The surface we are looking at belongs to phosphoribosylglycinamide formyltransferase 1 from Bacteroidota. It consists of a strand bearing hydrophobic side chains, flanked by two helices with a good share of polar ones, and an 82-residue minibinder was modelled across it. Every structure and every effect on binding that I describe was computed, and none was measured.

Here is the target: MNSKKNIAIFISGKGSNAKNIIDYFHDSTKIKVKFVFTTGENYDLSDYCQERGVLFFDSNKKESYTQQQITLCSTYNIDWVILAGYLKQIPVEFISRLNHKIINLHPSLLPKFGGKGMYGKNVHAAVLAEKEIKSGITIHLVNEVFDEGRIMNQYECAIDMGETIDSLEGKINALEQRYFPNSILTIIEQMTIIE

And here is the starting binder: SSFSEAERLSKEFKKKLKELKKIYKEIEKMDEPPDSLLAEFFDLGFELFGIYLKLKKYPDFDFDENLYKEAKRINDKVLNKI

Predicted structure:
Amino acid sequence: MNSKKNIAIFISGKGSNAKNIIDYFHDSTKIKVKFVFTTGENYDLSDYCQERGVLFFDSNKKESYTQQQITLCSTYNIDWVILAGYLKQIPVEFISRLNHKIINLHPSLLPKFGGKGMYGKNVHAAVLAEKEIKSGITIHLVNEVFDEGRIMNQYECAIDMGETIDSLEGKINALEQRYFPNSILTIIEQMTIIE
Amino acid sequence: SSFSEAERLSKEFKKKLKELKKIYKEIEKMDEPPDSLLAEFFDLGFELFGIYLKLKKYPDFDFDENLYKEAKRINDKVLNKI
């Protein structure tokens, strides 16, 4: 990687993955987390970002904020956008502006349990209702408006007898914490070599 | 003393808020502010928030909260403009 790559993190929820990513890259010579953009309210995350030199922006309850995201990405020379619990569809205009350099994390083994309504605990509830024997996470590129992109990594966990939504969520959170930041680094390094 | 640091932070806040207002007036006149000016503005807003968080560690120090509210209002106006 010839130069430090700037990333932005887009979230809609509490941002536990955003905190983990920020901490993982804190002393990185390869990747700089420039800002977090949230569609929700998150005062705790705002303070967390401030303490670590990461800017924090929110949609301020606006229905349309794609232009703000584009302008901020231009302003801070963002090379990659990371979707970490981001609940909104990414417009084709944004995908094009980022030259398809958008990474998403989904809390299931795609293509299973993806699509509309499949976020948060809804995913885990669906997995348990289907009596699956395993679950996991999928890290993939965002290539189109539809919920489909090139899968880069998948990581699995077993579903135990008597598994609950909360206990499965805990296993999935552990996979995310362990594997997502390193996957981001690896993907960006691979794609930088191609450039 | 404990208040000497809070006084220093308060003076720094007021100085940087004056700078923020100057940049805001420039941005306000533009249809498409350049990236460098926007970065300068939002970086300065980030610094102001940091100073404010440090000032909150001195609850007995008399800091005018209206100054922070003004900085936040200006920051929100630029964010909404872009």

The binder's second helix made most of the contact, running from Asp35, beside the target's Ser74, to Leu53, beside the target's Asp47. Near the binder's C terminus, Leu79 and Ile82 also reached the target. Each variant was built on the best design so far, which I will call the current lead.

We begin with F49H. The binder's Phe49 rested against the target's Gln50. For this replacement, the model expected binding to rise. His49 touched the target's Ser46, Asp47 and Gln50 and hydrogen-bonded to the latter two, so a ring with polar nitrogens probably suited this patch better than a plain hydrocarbon ring. This variant became the current lead.

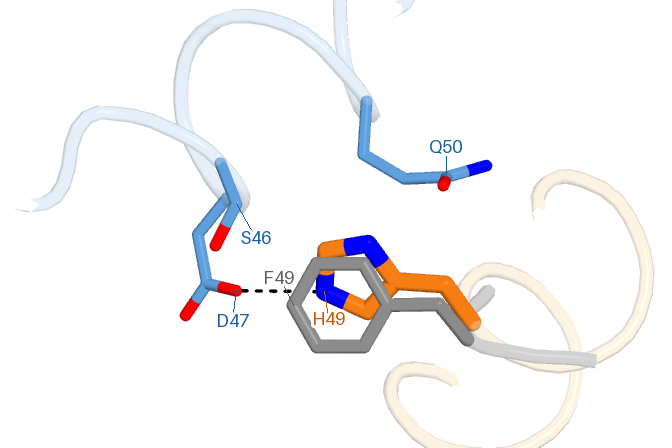
F49H, with the old side chain in gray, the new one in orange, and the target's Ser46, Asp47 and Gln50 in blue. Each close-up shows one of several predicted models, with close polar atoms joined by dashes; the text follows the consensus of the predictions, so the two can differ.

Next came F46G with D76N. The binder's Phe46 lay across the target's Gln50, Gly53, Val54 and Leu55, with a backbone hydrogen bond to Gln50, while Asp76, in the third helix, grazed the target's Asn60. Binding was expected to decrease sharply relative to the current lead. Gly46 only skimmed Gln50 and Leu55, Asn76 found no lasting partner, and His49 lost its bond to Gln50. The missing ring was a plausible cause, though this pair alone could not establish that.

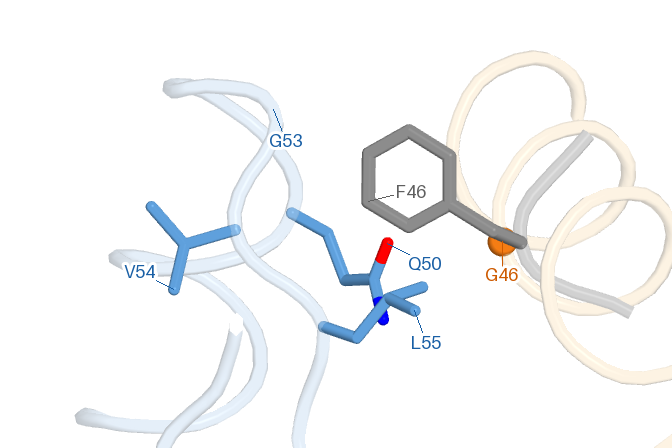
F46G beside the target's Gln50, Gly53, Val54 and Leu55.

H49K and I82F changed the histidine on the polar patch and the binder's terminal isoleucine, which sat against the target's Gln68, Thr71 and Leu72. The predicted outcome was a loss of binding. Lys49 formed a salt bridge with Asp47 and a hydrogen bond to Ser46, while Phe82 traded Leu72 for the target's Gln67. The binder's Leu53 also left Asp47, and its Asp76 came near the like-charged Asp58 of the target. These shifts may have outweighed the salt bridge.

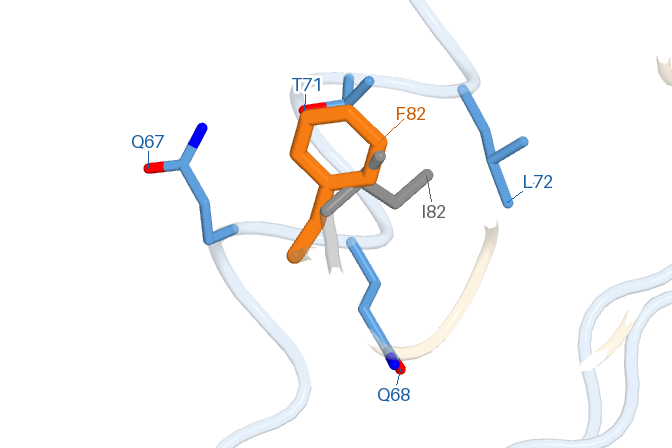
I82F with the target's Gln67, Gln68, Thr71 and Leu72.

Then L53R replaced a binder leucine that leaned on the target's Asp47 and Gln50. The predicted effect was a looser hold. Arg53 kept those contacts and formed salt bridges with the target's Asp47 and Glu51, but His49 lost its hydrogen bonds and its contact with Ser46. Perhaps the charge pairs did not repay the cost of ordering a long side chain and stripping away its water.

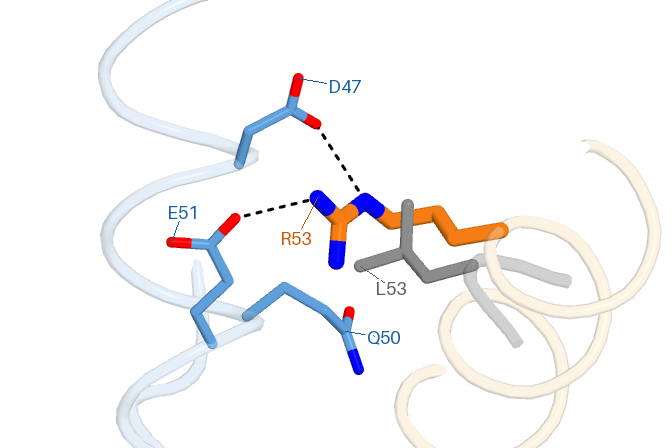
L53R near the target's Asp47, Gln50 and Glu51.

G50S and K56V both lay in the binder's second helix, where Gly50 brushed the target's Gln50 and Lys56 had no consistent contact. The modelled interface was likely worse than that of the current lead. Ser50 gained a hydrogen bond to Gln50, Val56 stayed clear of the target, and Leu53 came away from Asp47. Valine's poor fit to helices may have mattered, but the contacts did not settle the cause.

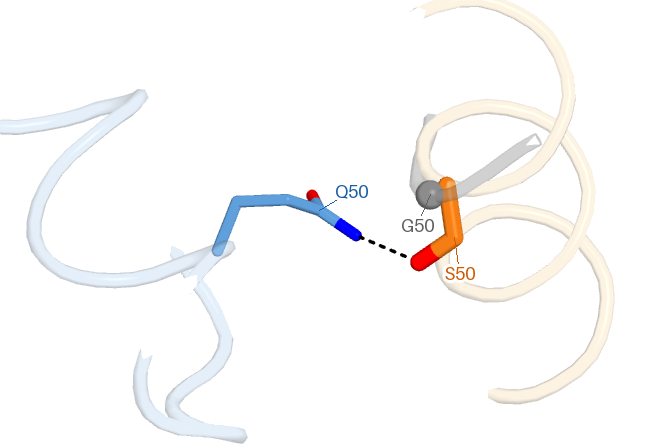
G50S next to the target's Gln50.

I82L swapped the binder's last residue, lying against the target's Gln68, Thr71 and Leu72, for its isomer. Here the model expected binding to hold about steady. Leucine reached the same residues, suggesting that this spot accepted either branching pattern in a hydrophobic side chain of that size. The current lead kept Ile82.

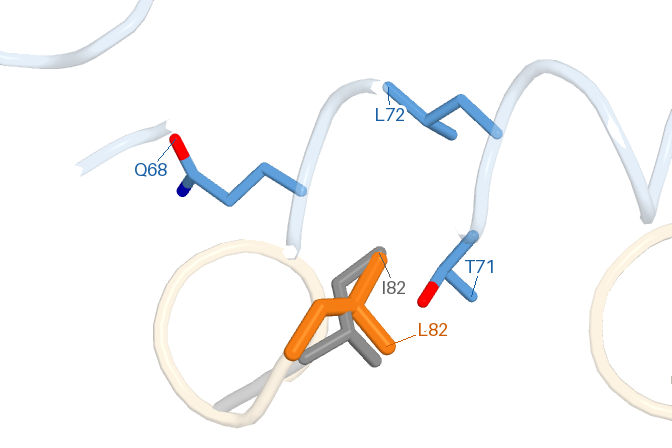
I82L against the target's Gln68, Thr71 and Leu72.

H49F with I82T restored the original phenylalanine where His49 had bonded to the target's Asp47 and Gln50, and put threonine where Ile82 had met Gln68, Thr71 and Leu72. Binding was expected to drop far below that of the current lead. The binder could not be placed reliably, so there were no new contacts to read. Since this was simply the starting design plus I82T, the smaller, more polar threonine probably added to the cost of giving up histidine.

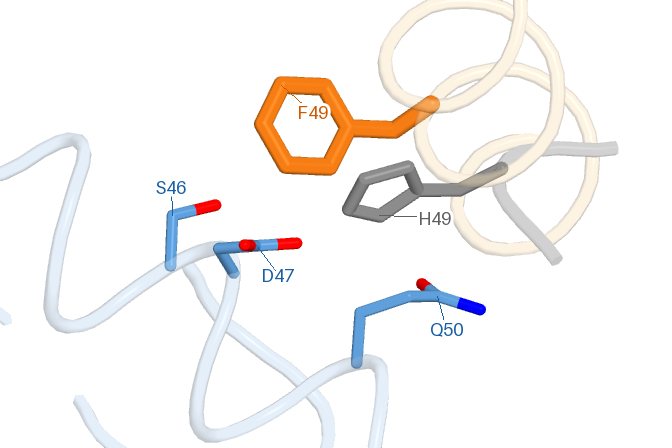
H49F with the target's Ser46, Asp47 and Gln50.

Now to the beginning of the binder's second helix, with D35Y and L38V. Asp35 touched the target's Ser74 and Thr75, hydrogen-bonding to the serine, and Leu38 only just reached Thr71 and Thr75. The computed outcome was no real change in binding. Tyr35 lost the hydrogen bond but spread over Thr71, Ser74 and Thr75, and Val38 settled against Thr75. Added packing may have balanced the lost bond. Neither replacement was kept.

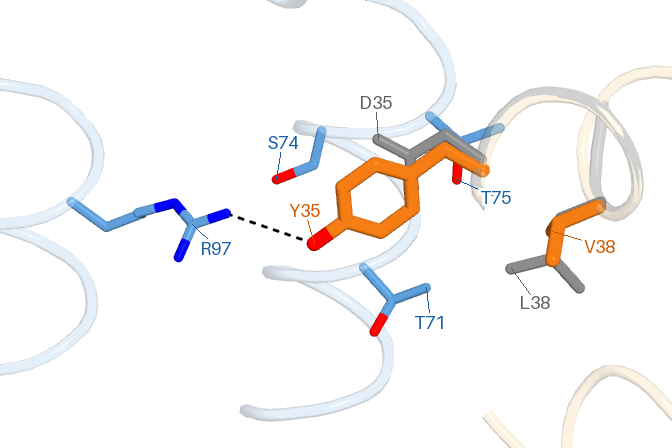
D35Y and L38V with the target's Thr71, Ser74, Thr75 and Arg97.

With L53Y we return to the binder leucine beside the target's Asp47 and Gln50. The predicted hold was neither tighter nor looser. Tyr53 lay against Asp47 and Glu51 and hydrogen-bonded to the glutamate, while His49 lost its hydrogen bonds and its contact with Ser46. It looked like an even exchange between neighbours, and Leu53 stayed.

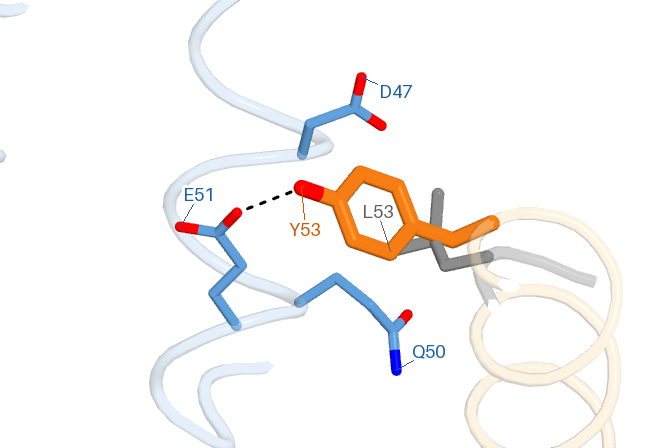
L53Y beside the target's Asp47, Gln50 and Glu51.

F46R put arginine in place of the binder ring that covered the target's Gln50, Gly53, Val54 and Leu55. The modelled interface was likely much worse than the current lead's. No trustworthy arrangement of the complex emerged. I would infer that a flexible, charged side chain was a poor substitute for a flat, nonpolar one on this largely nonpolar patch.

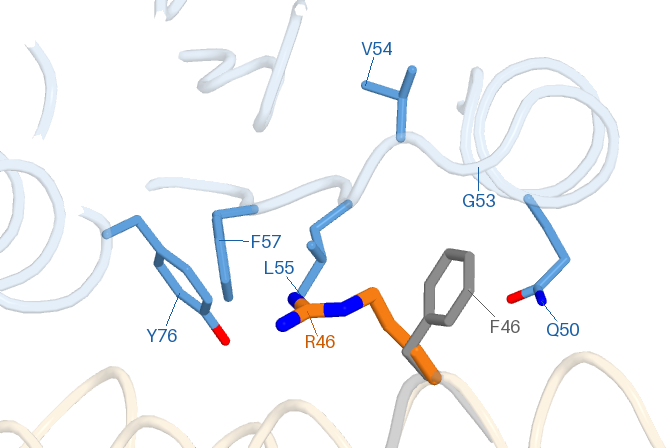
F46R laid onto the earlier design's pose, with the target's Gln50, Gly53, Val54, Leu55, Phe57 and Tyr76.

F42M came together with D76F. The binder's Phe42 nestled among the target's Phe57, Leu72 and Tyr76, and Asp76 lay at the edge of Asn60. For this pair, the model expected binding to fall steeply. Met42 kept Phe57 and Tyr76 but lost Leu72, while Phe76 rested on Asn60. Methionine may have filled the hydrophobic cluster less well, although the effects of the two replacements could not be separated.

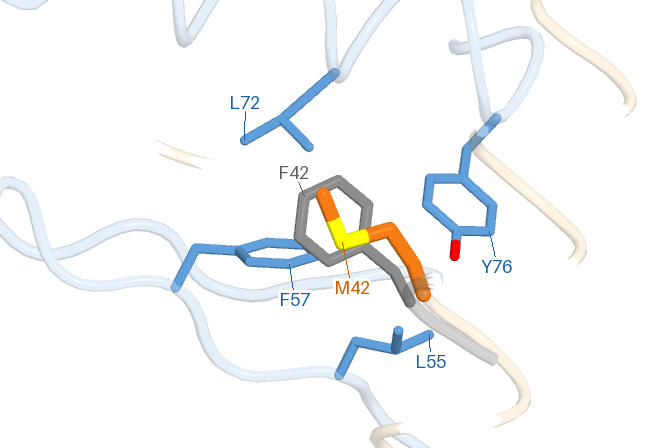
F42M among the target's Leu55, Phe57, Leu72 and Tyr76.

L38A and L79N replaced two binder leucines. Leu38 had glancing contact with the target's Thr71 and Thr75, whereas Leu79, in the third helix, pressed against Phe57 and shared a backbone hydrogen bond with Gln68. Binding was expected to decrease greatly against the current lead. The binder's position became uncertain. A polar amide facing Phe57 was a possible reason, but shortening Leu38 could also have contributed.

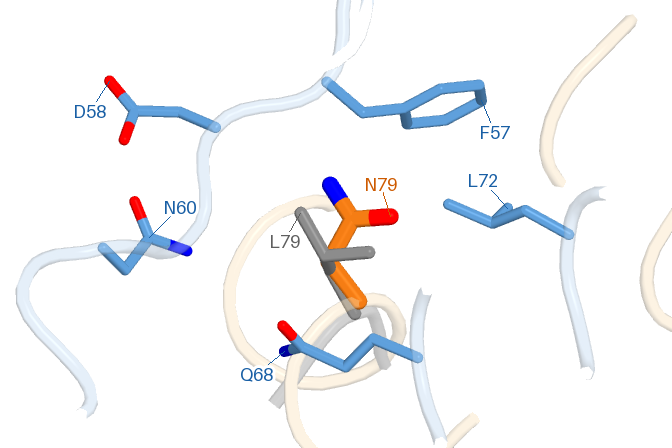
L79N laid onto the earlier design's pose, with the target's Phe57, Asp58, Asn60, Gln68 and Leu72.

F42L changed only the binder ring that met the target's Phe57, Leu72 and Tyr76. The predicted outcome was a large loss of binding. Like methionine, leucine kept Phe57 and Tyr76 and missed Leu72. Elsewhere, His49 lost its hydrogen bonds, and the binder's Asn80 picked up the target's Lys62. Being hydrophobic was apparently not enough at position 42, which seemed to need the reach and flat face of a ring.

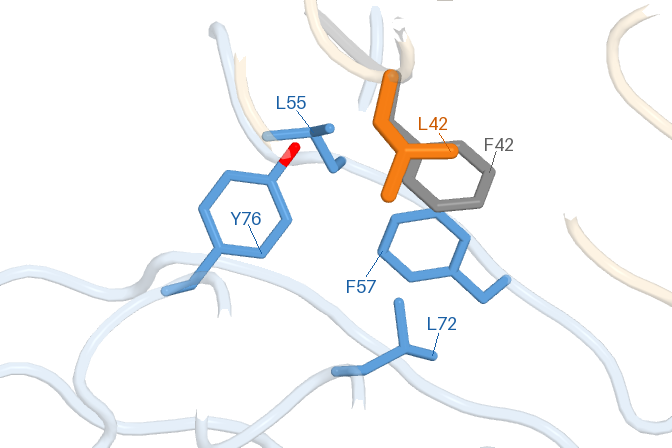
F42L among the target's Leu55, Phe57, Leu72 and Tyr76.

L38H and A39V altered neighbours in the binder's second helix. Leu38 lightly touched the target's Thr71 and Thr75, as Ala39 did Thr75 and Tyr76. The predicted effect was a far looser hold. His38 remained marginal, Val39 made fuller contact with Thr75 and Tyr76, and the binder's Asp35 lost its packing against Ser74. Those modest changes did not explain so large an effect, though both new residues generally favor helices less than the ones they replaced.

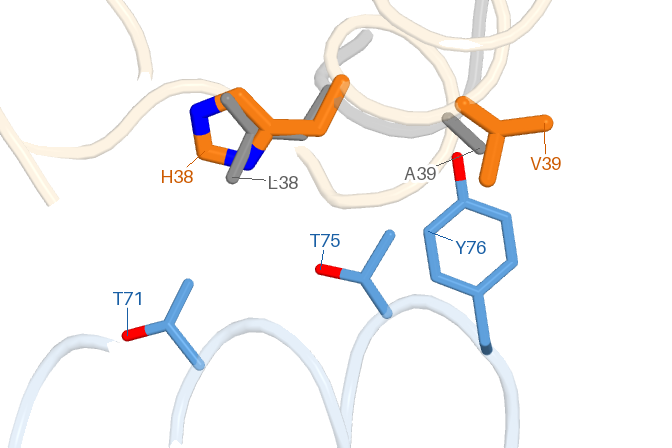
L38H and A39V facing the target's Thr71, Thr75 and Tyr76.

F46G was then made alone, removing the binder side chain that lay over the target's Gln50, Gly53, Val54 and Leu55. The computed interface was likely far worse than that of the current lead. The backbone hydrogen bond to Gln50 survived, but the ring's packing vanished, as did His49's bond to Gln50. So this replacement was sufficient for a large predicted loss without D76N, most likely because it left that patch uncovered.

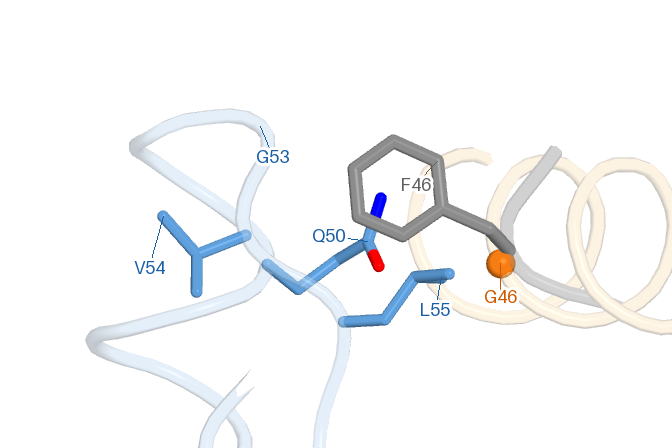
F46G with the target's Gln50, Gly53, Val54 and Leu55.

L53F placed a ring where the binder's leucine touched the target's Asp47 and Gln50. The model expected binding to stay about level. Phe53 lay against Asp47 and Glu51, and His49 lost the same contacts as it had beside arginine or tyrosine. Of these three, only arginine lowered predicted binding, so disturbing His49 was unlikely to be the whole explanation there. The current lead still carried only F49H.

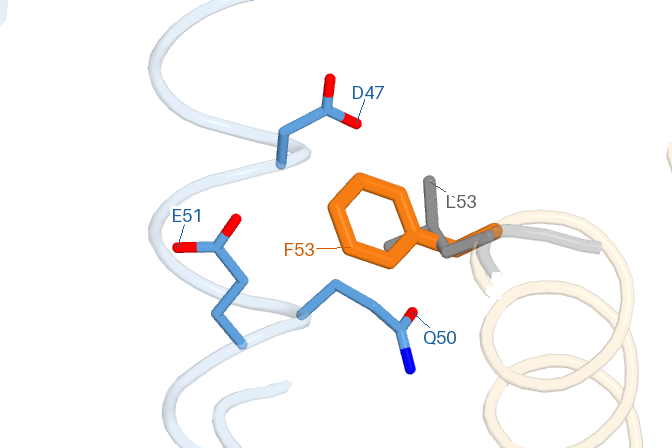
L53F near the target's Asp47, Gln50 and Glu51.

K25E and Y68F lay in the binder's first and third helices, and neither Lys25 nor Tyr68 was in regular contact with the target. With this pair, binding was expected to increase relative to the current lead. Glu25 and Phe68 made no lasting contact either, and His49 even lost its hydrogen bond to Gln50, so the contacts did not explain the gain. A change in the binder's overall charge or internal packing was conceivable, but neither replacement could be credited alone. Both were carried forward.

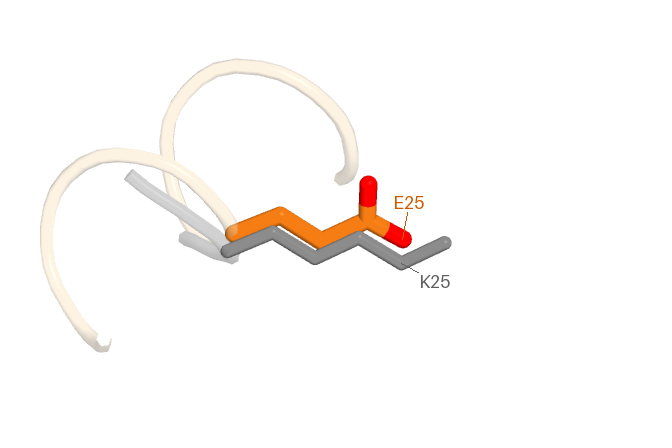
K25E, with no target residue close enough to be drawn.

That made the design carrying K25E, F49H and Y68F the best overall. Its interface was modelled with confidence, and its predicted binding was far better than that of the starting binder.

Here is its sequence: SSFSEAERLSKEFKKKLKELKKIYEEIEKMDEPPDSLLAEFFDLGFELHGIYLKLKKYPDFDFDENLFKEAKRINDKVLNKI

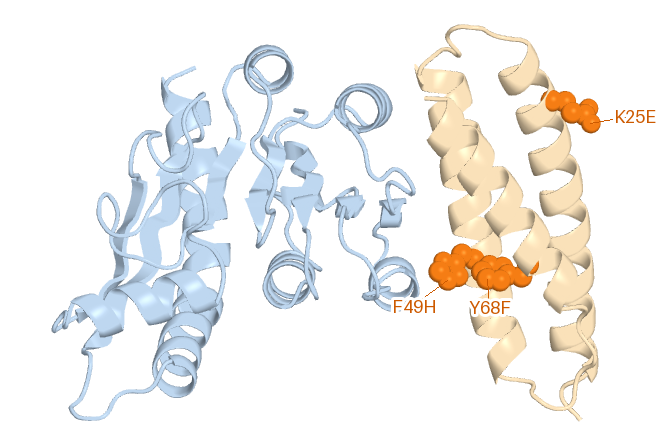
The whole final complex, with the target in pale blue, the binder in pale orange, and the side chains changed by K25E, F49H and Y68F as orange spheres.

So what did this target want from a binder? Above all, the predictions favored two aromatic anchors on the binder's second helix: Phe42 against the target's Phe57, Leu72 and Tyr76, and Phe46 over its Gln50, Gly53, Val54 and Leu55. At binder position 49 they favored histidine, a polar ring able to hydrogen-bond to the target's Asp47. They supported isoleucine or leucine at position 82 and, on the weaker evidence of a paired replacement, leucine at 79. Around this core, the binder's Asp35 and Asp43 hydrogen-bonded to the target's Ser74 and Tyr76, and its Asn80 shared a backbone hydrogen bond with the target's Lys61.

The predictions left room at binder position 53 for leucine, phenylalanine or tyrosine, and they favored Glu25 and Phe68 together away from the interface. They argued against giving up either anchor ring, against arginine at 53, and against the histidine and valine pair at 38 and 39. Nor did they reward a new salt bridge or hydrogen bond for its own sake, since several variants gained one and were still expected to bind more weakly.